# A nanobody against an Alsobacter DUF1476 domain-containing protein

Target, the DUF1476 domain-containing protein from Alsobacter: MSINAAQSDITRQRDAVLKEGMRSMWTHALGRTVLDLARVGELDAKHLLAELERRLSDAKHEPAQALRMEAFDEALSRLREALAEAA

Starting nanobody (VHH), numbered sequentially along the chain: QVQLQESGGGLVQAGGSLRLSCAASGSISSINYNGWYRQAPGKQRELVAHSYGDTQALYADSVKGRFTISRDNAKNTVYLQMNSLKPEDTAVYYCNAVRFLPSFGLYEYWGQGTQVTVSS

The two are predicted to dock like this:
Amino acid sequence: MSINAAQSDITRQRDAVLKEGMRSMWTHALGRTVLDLARVGELDAKHLLAELERRLSDAKHEPAQALRMEAFDEALSRLREALAEAA
Amino acid sequence: QVQLQESGGGLVQAGGSLRLSCAASGSISSINYNGWYRQAPGKQRELVAHSYGDTQALYADSVKGRFTISRDNAKNTVYLQMNSLKPEDTAVYYCNAVRFLPSFGLYEYWGQGTQVTVSS
């Protein structure tokens, strides 16, 4: 195995580990969004989905901050799954 | 703020061992990621070992089986045990830590580095 290939693999593994770590912050992403909507009297499932989608989109437009979007992406996935179960 | 300070570097003969320490000024229980990097003269800094929380540590192929990363939360210290050292391991070794913020940003911290020299 070439030295460059081996170093590239561990660098990719580091990035994946950091992405997964940020995904575990999904509860903070969800909770903050819930509280923000509650404060303005707009908390319901529809607004929560839309606001999480908006916050995910905002994070994507900051290319150096890809890790931030992992938390919002996971929060969205979890919320969509829960809503589908209730239907 | 977390400040990192490496120690344990030095001169060692090939085949020898060293244990590097990285003492943190703040609690490392709030740190999500720990890494060790090295930079040999004229080369780019490379990742040697890293761990995230309680997950299995990952190593560069060039050090796998010889180096072990660990941490002791009670002592606020991260370690790199280096066995079967080779002249190719000669480098400045840097401790790295990443803390995820509740605001979804992160802080990345670096030590000043400690020299490891392996003579043949």
């Amino acid at each position: 195995m070439s030295i460059n290939a081996a170093q590239s693999d561990i660098t990719r593994q580091r990035d994946a580990v950091l992405k997964e770590g940020m995904r575990s912050m999904w509860t903070h992403a969800l909770g903050r969004t819930v509280l923000d909507l509650a404060r303005v009297g707009e908390l319901d499932a529809k607004h929560l989905l839309a606001e999480l989608e908006r916050r995910l989109s905002d994070a994507k437009h900051e290319p150096a901050q890809a890790l931030r979007m992992e938390a919002f992406d996971e929060a969205l996935s979890r919320l969509r799954e829960a809503l589908a179960e209730a239907a | 703020q977390v400040q990192l300070q490496e120690s344990g570097g030095g001169l060692v003969q090939a085949g020898g061992s060293l244990r590097l320490s990285c003492a943190a000024s703040g609690s490392i229980s709030s740190i999500n990621y720990n890494g060790w990097y090295r930079q040999a003269p004229g080369k780019q800094r490379e990742l040697v070992a890293h761990s995230y929380g309680d997950t299995q540590a990952l190593y560069a192929d060039s050090v796998k089986g010889r180096f072990t990363i660990s941490r002791d939360n009670a002592k606020n210290t991260v370690y790199l045990q280096m066995n079967s050292l080779k002249p190719e391991d000669t480098a400045v070794y840097y401790c790295n830590a990443v803390r995820f913020l509740p605001s979804f940003g992160l802080y990345e911290y670096w030590g000043q580095g400690t020299q490891v020299t392996v003579s043949s």

All structures and outcomes here are computed predictions, and no binding has been measured.

## The CDR3 tip and the aromatic side chains

Variant 1. If the binder takes on P102->Y and F104->G in CDR3, its engagement with the target will likely be greatly impaired. In the starting design, binder F104 lies against target M25, H28, A29, R68, A71 and F72 and makes a backbone hydrogen bond to R68, while binder P102 only grazes the surface. The variant has no reliable placement. Glycine plausibly leaves a largely nonpolar pocket empty, though losing proline's rigidity may also matter. The starting design remains the incumbent.

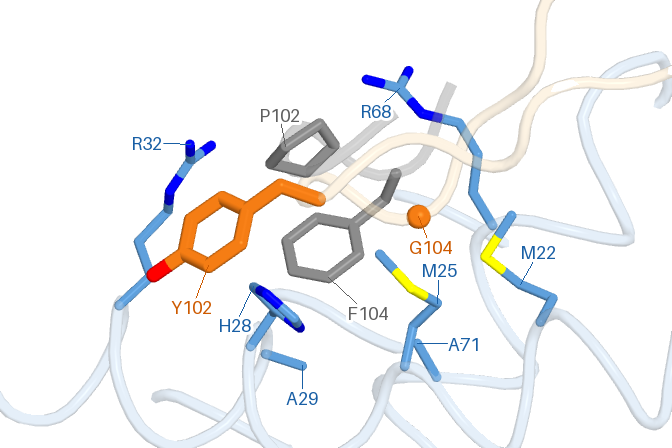
F104->G and P102->Y overlaid on the earlier pose, with old side chains gray, new ones orange, and target residues including M25, H28 and R68 blue. Throughout, dashed lines are the polar contacts of just the one model drawn; only those that persist from model to model count as bonds in the text.

Variant 2. The predicted outcome of Y33->T in CDR1 and Y52->F in CDR2 is a large loss of engagement. Binder Y33 hydrogen-bonds to target R14 and rests against R14 and L18, while binder Y52 covers target V17 and G21. The model cannot settle on a complex. Threonine is probably too short to stand in for tyrosine, but the two replacements cannot be judged separately.

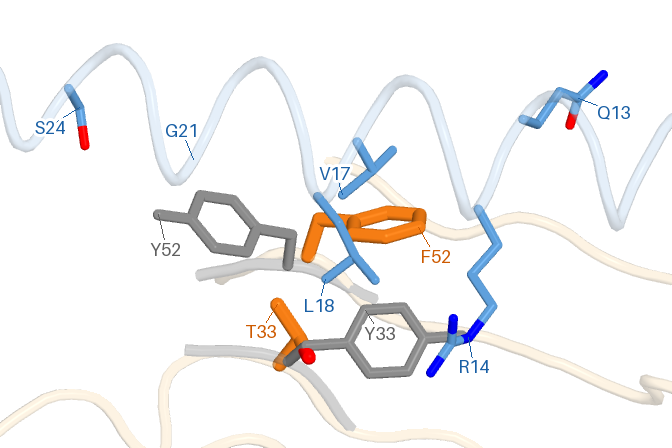
Y52->F and Y33->T overlaid on the earlier pose, beside target R14, V17, L18 and G21.

Variant 3. Against the incumbent, Y52->E with F100->Q likely loses heavily on binding. The original rings cover adjoining parts of a target helix, with binder F100 in CDR3 lying over target L18, G21 and M22. No dependable pose emerges. A helical glycine leaves room for a ring to lie close, and polar side chains presumably suit this nonpolar stretch poorly.

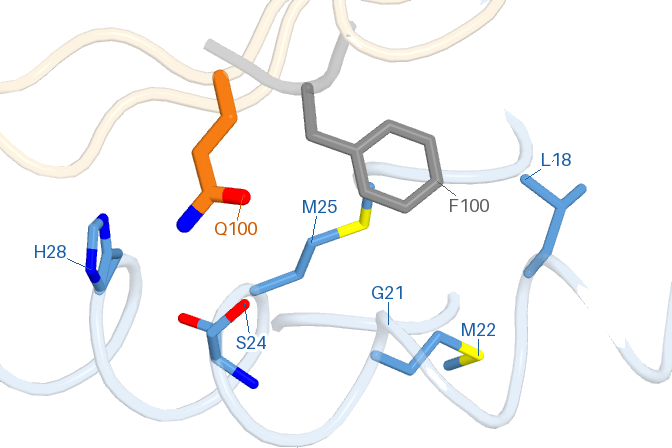
F100->Q beside target L18, G21, M22 and M25.

Variant 4. For Y52->F with F104->G, predicted binding is weaker than that of the incumbent. Binder position 52 keeps its ring and loses only a hydroxyl, whereas position 104 loses the whole side chain that reaches target A29, A71 and F72. The emptied pocket is the likelier cause, although the placement is too uncertain to confirm it.

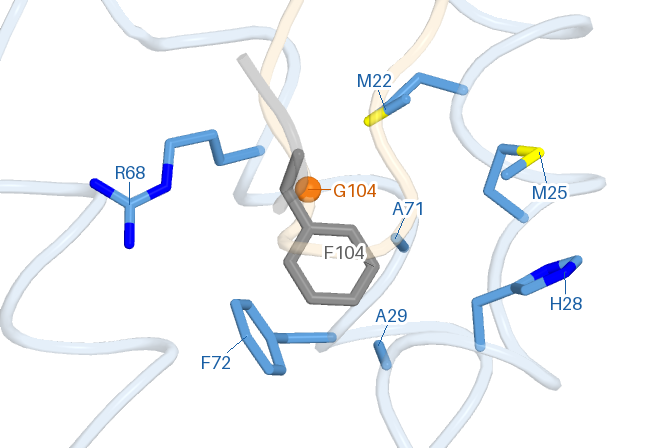
F104->G among target M25, H28, A29, R68, A71 and F72.

## CDR3 from base to tip

Variant 5. The L101->F, E108->R variant is predicted to underperform the incumbent by a wide margin. Binder L101 only brushes target M25, but binder E108 forms a salt bridge with target R14. Reversing that charge would set one arginine against another, which may be why no convincing complex forms in the model.

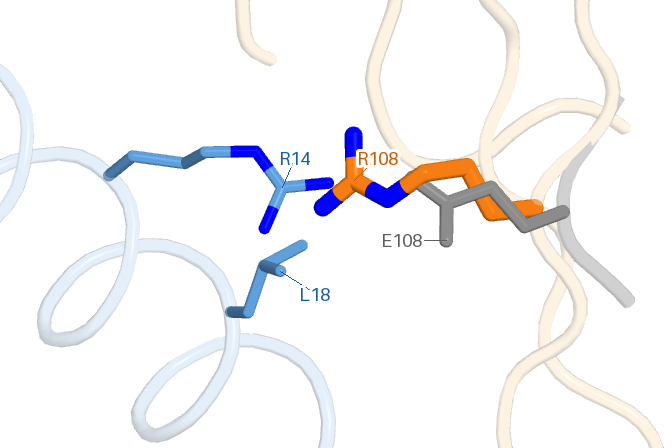
E108->R overlaid on the earlier pose, near target R14 and L18.

Variant 6. Predicted outcome of F104->K with G105->I: a strongly destabilized complex. The new contacts cannot be read with confidence. Lysine would bring a charge into the pocket that binder F104 fills, close to the like charge of target R68. Isoleucine may also constrain the loop at binder G105, which scarcely meets target M22 and R68.

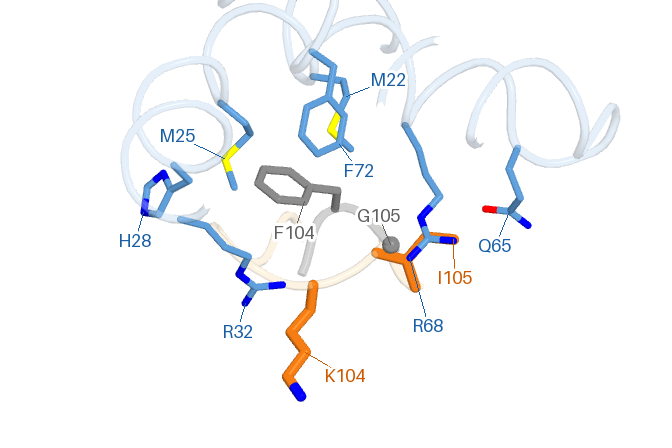
F104->K and G105->I overlaid on the earlier pose, with target M22, M25, Q65 and R68.

Variant 7. If the binder takes on F104->L and G105->Y, its engagement will likely be greatly enhanced. Binder L104 occupies the same pocket, adding target M22 while giving up target H28 and the backbone hydrogen bond to R68. Binder Y105 lies against target Q65 and R68, where glycine offered almost nothing. Elsewhere, framework D61 leaves target A6. Covering new surface while keeping the pocket filled probably outweighs these losses. This variant becomes the incumbent.

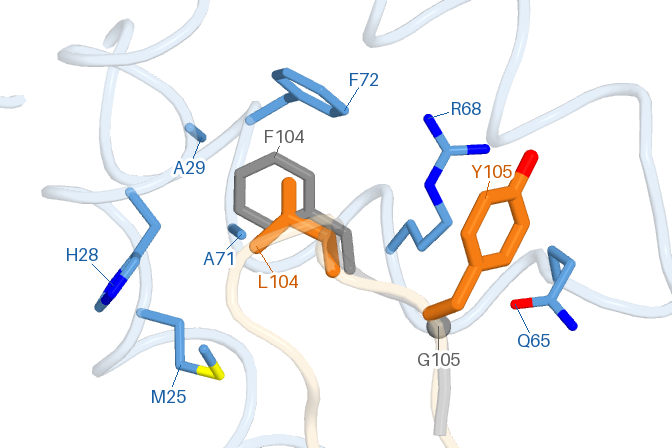
F104->L and G105->Y with target M25, A29, Q65, R68 and F72.

## The target's R14 helix and the neighbouring pocket

Variant 8. The expected outcome of Y33->K with L101->P is a large loss of engagement. In the incumbent, binder Y33 hydrogen-bonds to target R14 and also touches V17 and L18 on that helix. The variant cannot be placed reliably. Lysine may repel the arginine, and proline may distort CDR3.

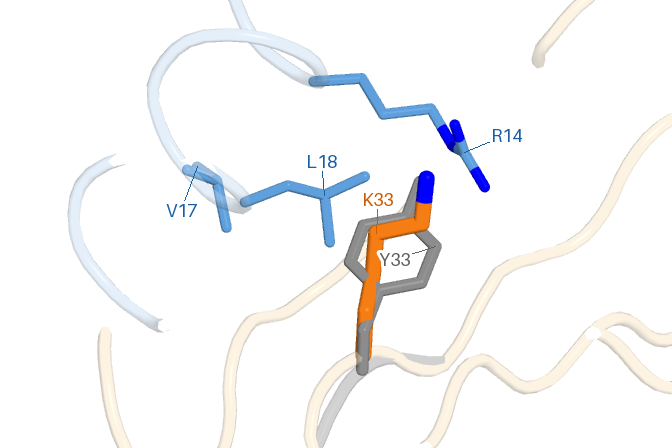
Y33->K overlaid on the earlier pose, beside target R14, V17 and L18.

Variant 9. Against the incumbent, L104->E with Y105->F likely loses badly on binding. Binder L104 sits among target M22, M25, A29, A71 and F72, where burying a carboxylate should be costly even with target R68 nearby. Removing the hydroxyl of binder Y105 seems milder, but there is no trustworthy pose to distinguish the effects.

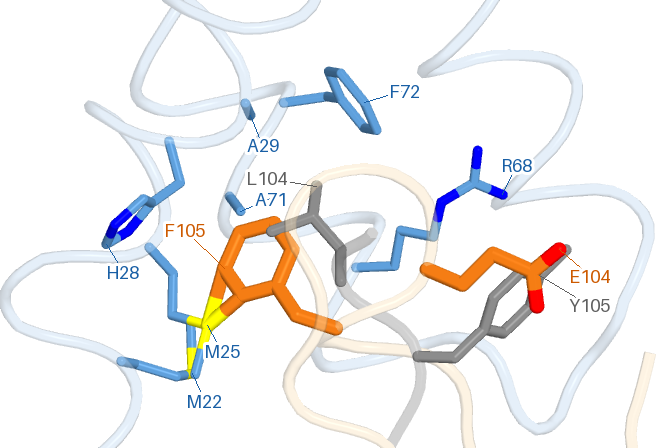
L104->E and Y105->F with target M22, M25, R68 and F72.

Variant 10. For N96->Q with L101->I, both in CDR3, modelled binding is much weaker than that of the incumbent. Binder N96 hydrogen-bonds to target R14, whereas the longer glutamine hardly engages it. Binder Y33 and framework Y37 also lose their bonds to that arginine, and framework E46 leaves target Q7. Binder I101 gains target M22 and H28, but this and other added contacts apparently cannot make up for the disrupted polar network.

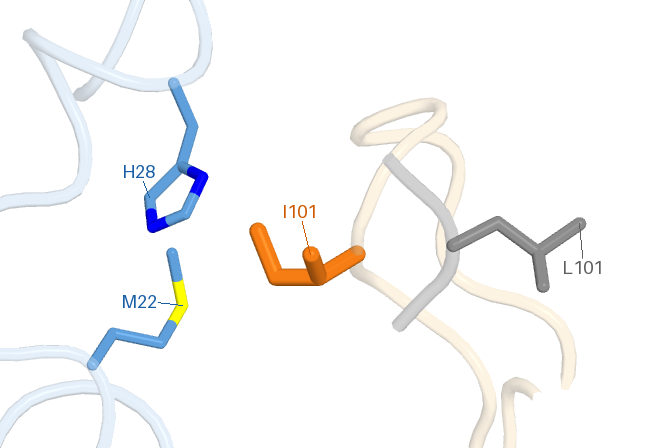
L101->I beside target M22 and H28.

Variant 11. The F100->M, L104->I variant is expected to fall far short of the incumbent. Binder F100 spans target L18, G21, M22 and M25, next to the pocket holding binder L104. Both replacements are hydrophobic, yet the model finds no firm placement. Shape may be the reason, since methionine lacks a flat ring and isoleucine branches close to the backbone.

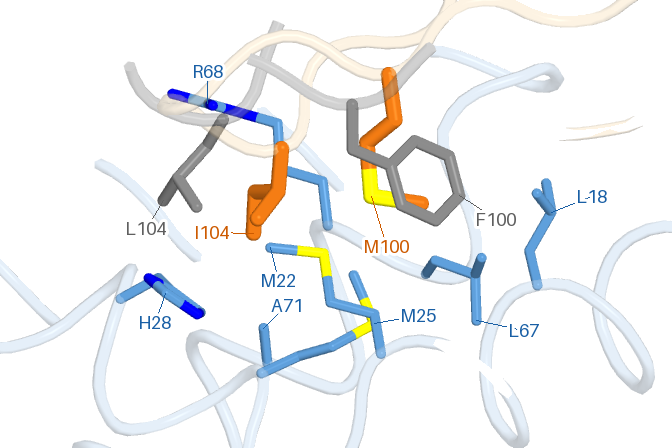
L104->I and F100->M with target L18, M22, M25, L67 and R68.

Variant 12. Computed outcome of Y33->D, Y105->W and L106->I: a much less stable complex. Aspartate could in principle pair with target R14, but it lacks tyrosine's reach and ring. The other replacements reshape the side chains facing target Q65, L67 and R68. With the pose unresolved, the cause stays open.

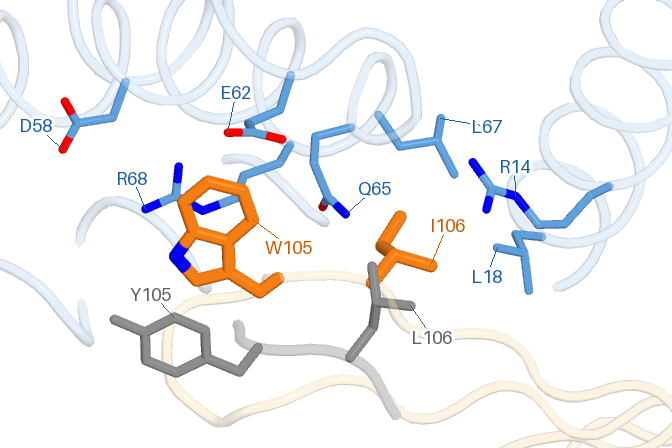
Y105->W and L106->I with target E62, Q65, L67 and R68.

Variant 13. If the binder takes on N96->S and V98->A, its engagement will likely be impaired. The shorter CDR3 side chains give up, respectively, a hydrogen bond to target R14 and packing against target L18. The binder shifts, bringing its Y37 and R45 onto target I10, while its Y33 and Y37 lose their bonds to target R14. Together with variant 10, this suggests that the network depends on asparagine's particular length, though neither variant isolates it.

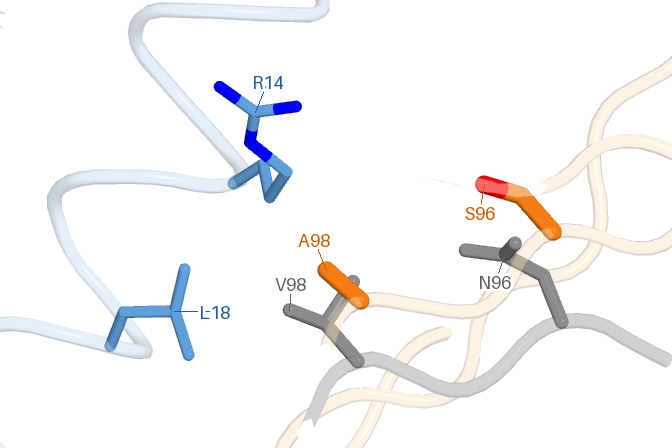
V98->A and N96->S beside target R14 and L18.

## The CDR3 tip and its flanks

Variant 14. The predicted outcome of S103->D, L104->M and L106->R is an improvement in engagement. Binder D103 makes a backbone hydrogen bond to target R68, which serine only skimmed, and its charge may suit the nearby target R32 and R68. Flexible M104 keeps leucine's contacts and adds target H28. Binder R106 trades packing against target L67 for a backbone hydrogen bond to target Q65, while binder F100 picks up that leucine. No single replacement can take the credit, and all three pass into the new incumbent.

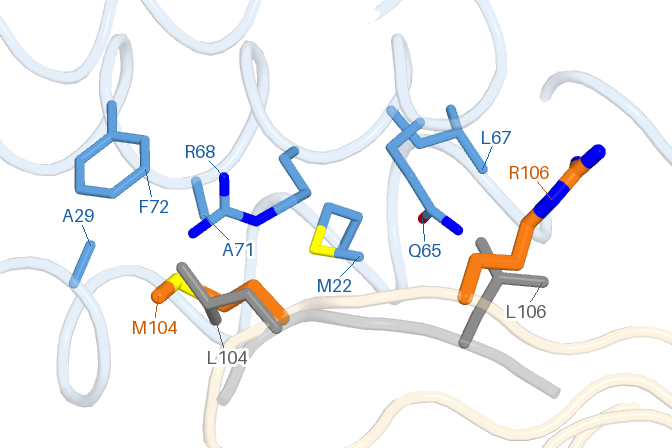
L104->M and L106->R with target M22, Q65, L67, R68 and F72.

Variant 15. Against the incumbent, the combination of P102->G, M104->F and Y105->D likely loses by a wide margin. Binder Y105 now lies along target E62, Q65 and R68 and hydrogen-bonds to E62. Aspartate would remove that ring and put a negative charge near the glutamate, while glycine may loosen the loop. Phenylalanine fits position 104 in the starting design, so it is the less obvious suspect, but the variant yields no clear pose.

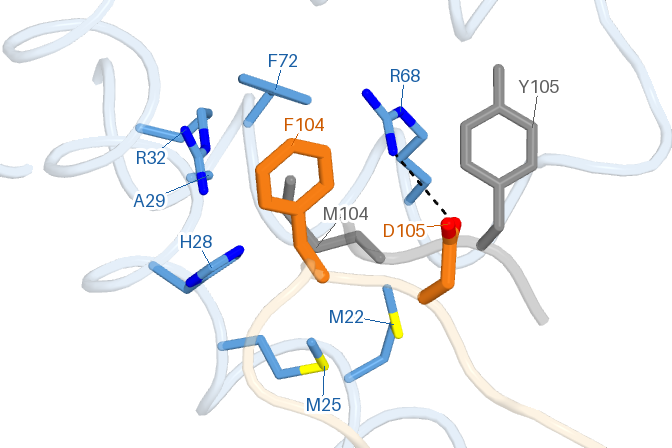
M104->F and Y105->D with target M22, M25, H28, R32 and R68.

Variant 16. For H50->L, L101->I and R106->L, computed binding is weaker than that of the incumbent. Binder H50 in CDR2 touches target I10, Q13 and R14, and leucine retains only the last. Binder Y33 also loses its hold on target R14, though it gains target V17. Binder I101 meets target M25, and binder L106 keeps the backbone bond to target Q65, so the loss more plausibly arises around target R14.

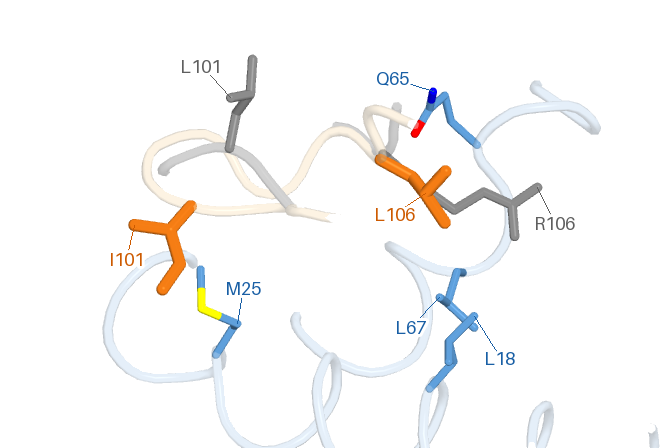
R106->L and L101->I with target L18, M25, Q65 and L67.

## CDR1 and the helix it faces

Variant 17. The N32->F, L101->S variant is predicted to outperform the incumbent. Binder N32 has no lasting target contact, whereas F32 lies across target V17, L18 and G21. Binder S101, like leucine before it, only brushes target M25. Elsewhere, binder D103 gains target R32, binder Y52 leaves target G21, and binder Y105 leaves target E62. The new ring on nonpolar surface is a plausible explanation, although it is not tested alone. Both replacements are carried into the new incumbent.

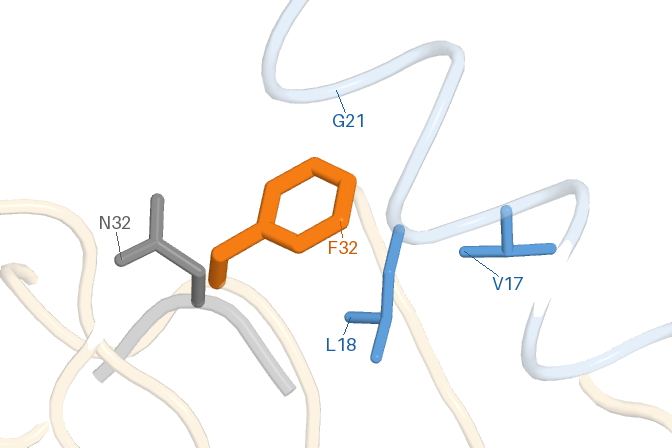
N32->F beside target V17, L18 and G21.

Variant 18. Expected outcome of Y33->R with D103->M: a severely destabilized complex. Arginine would place a positive charge where binder Y33 hydrogen-bonds to target R14, and methionine removes a negative charge beside target R32 and R68. Both changes look electrostatically unfavorable, but the model gives no dependable arrangement in which to check this.

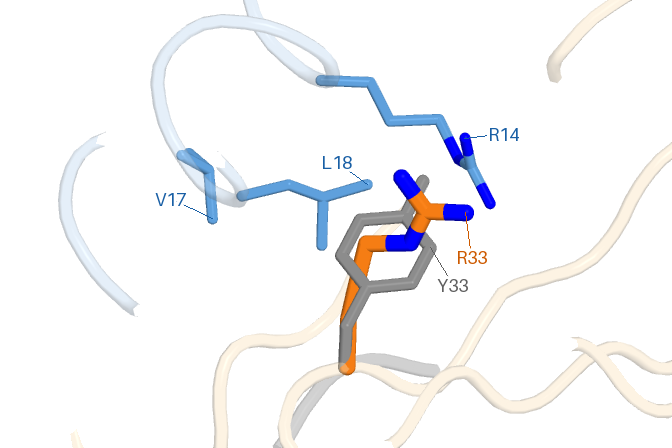
Y33->R overlaid on the earlier pose, near target R14, V17 and L18.

Variant 19. If the binder takes on Y33->F and Y52->F, its engagement will likely be greatly impaired. Only two hydroxyls are removed, yet binder F33 loses target R14 and keeps just target L18. Binder N96 also loses its hydrogen bond to the arginine. Binder F52 rests against target R14, V17 and L18, which suggests that added packing is no substitute for those polar bonds.

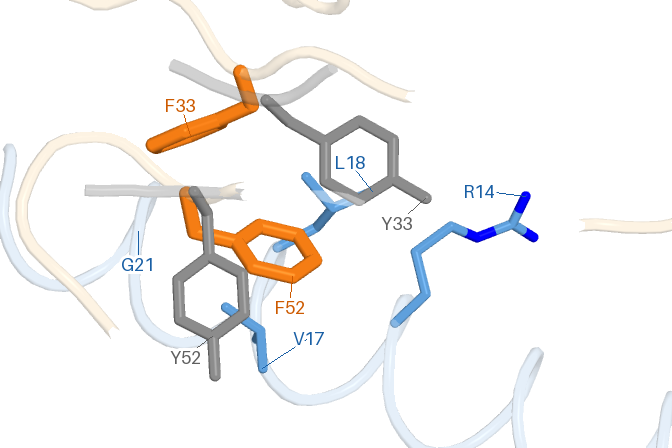
Y33->F and Y52->F with target R14, V17, L18 and G21.

## The whole interface

The best design is variant 17, which is predicted to bind far better than the start and has a confidently modelled interface. It carries N32->F, L101->S, S103->D, F104->M, G105->Y and L106->R.

Final sequence: QVQLQESGGGLVQAGGSLRLSCAASGSISSIFYNGWYRQAPGKQRELVAHSYGDTQALYADSVKGRFTISRDNAKNTVYLQMNSLKPEDTAVYYCNAVRFSPDMYRYEYWGQGTQVTVSS

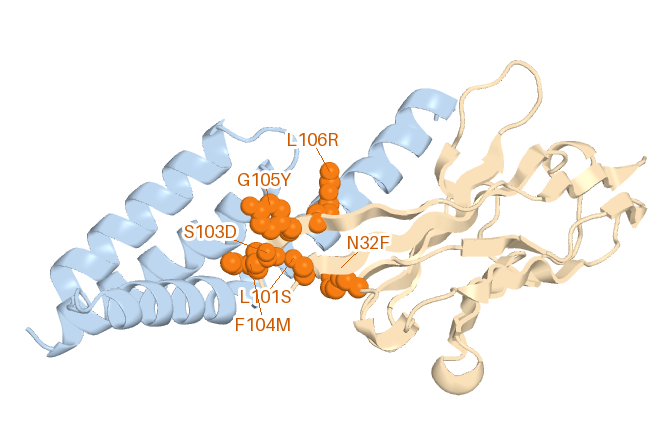
The final complex, with the target pale blue, the binder pale orange, and side chains that differ from the start shown as orange spheres.

Because the replacements come in groups, preferences at single positions are inferences. The predictions favor an intact polar network around target R14, with hydrogen bonds from binder Y33, Y37 and N96, a salt bridge from E108, and packing from L47 and H50. Every variant that replaces binder Y33 fares far worse, even with phenylalanine.

Along target V17, L18, G21 and M22, they favor nonpolar cover from binder F32, Y52, V98 and F100. The pocket lined by target M25, A29, A71 and F72 suits a hydrophobic side chain at binder position 104, where leucine and methionine both appear in improved designs. Beside it, the favored arrangement has binder D103 near target R32 and R68, and binder Y105 across target Q65 and R68. Binder position 106 can make its backbone bond to target Q65 as either arginine or leucine.

The predictions argue against positive charges facing target R14, a longer or shorter side chain at binder position 96, polar residues in place of the rings over the helix, and glycine or a charge at binder position 104.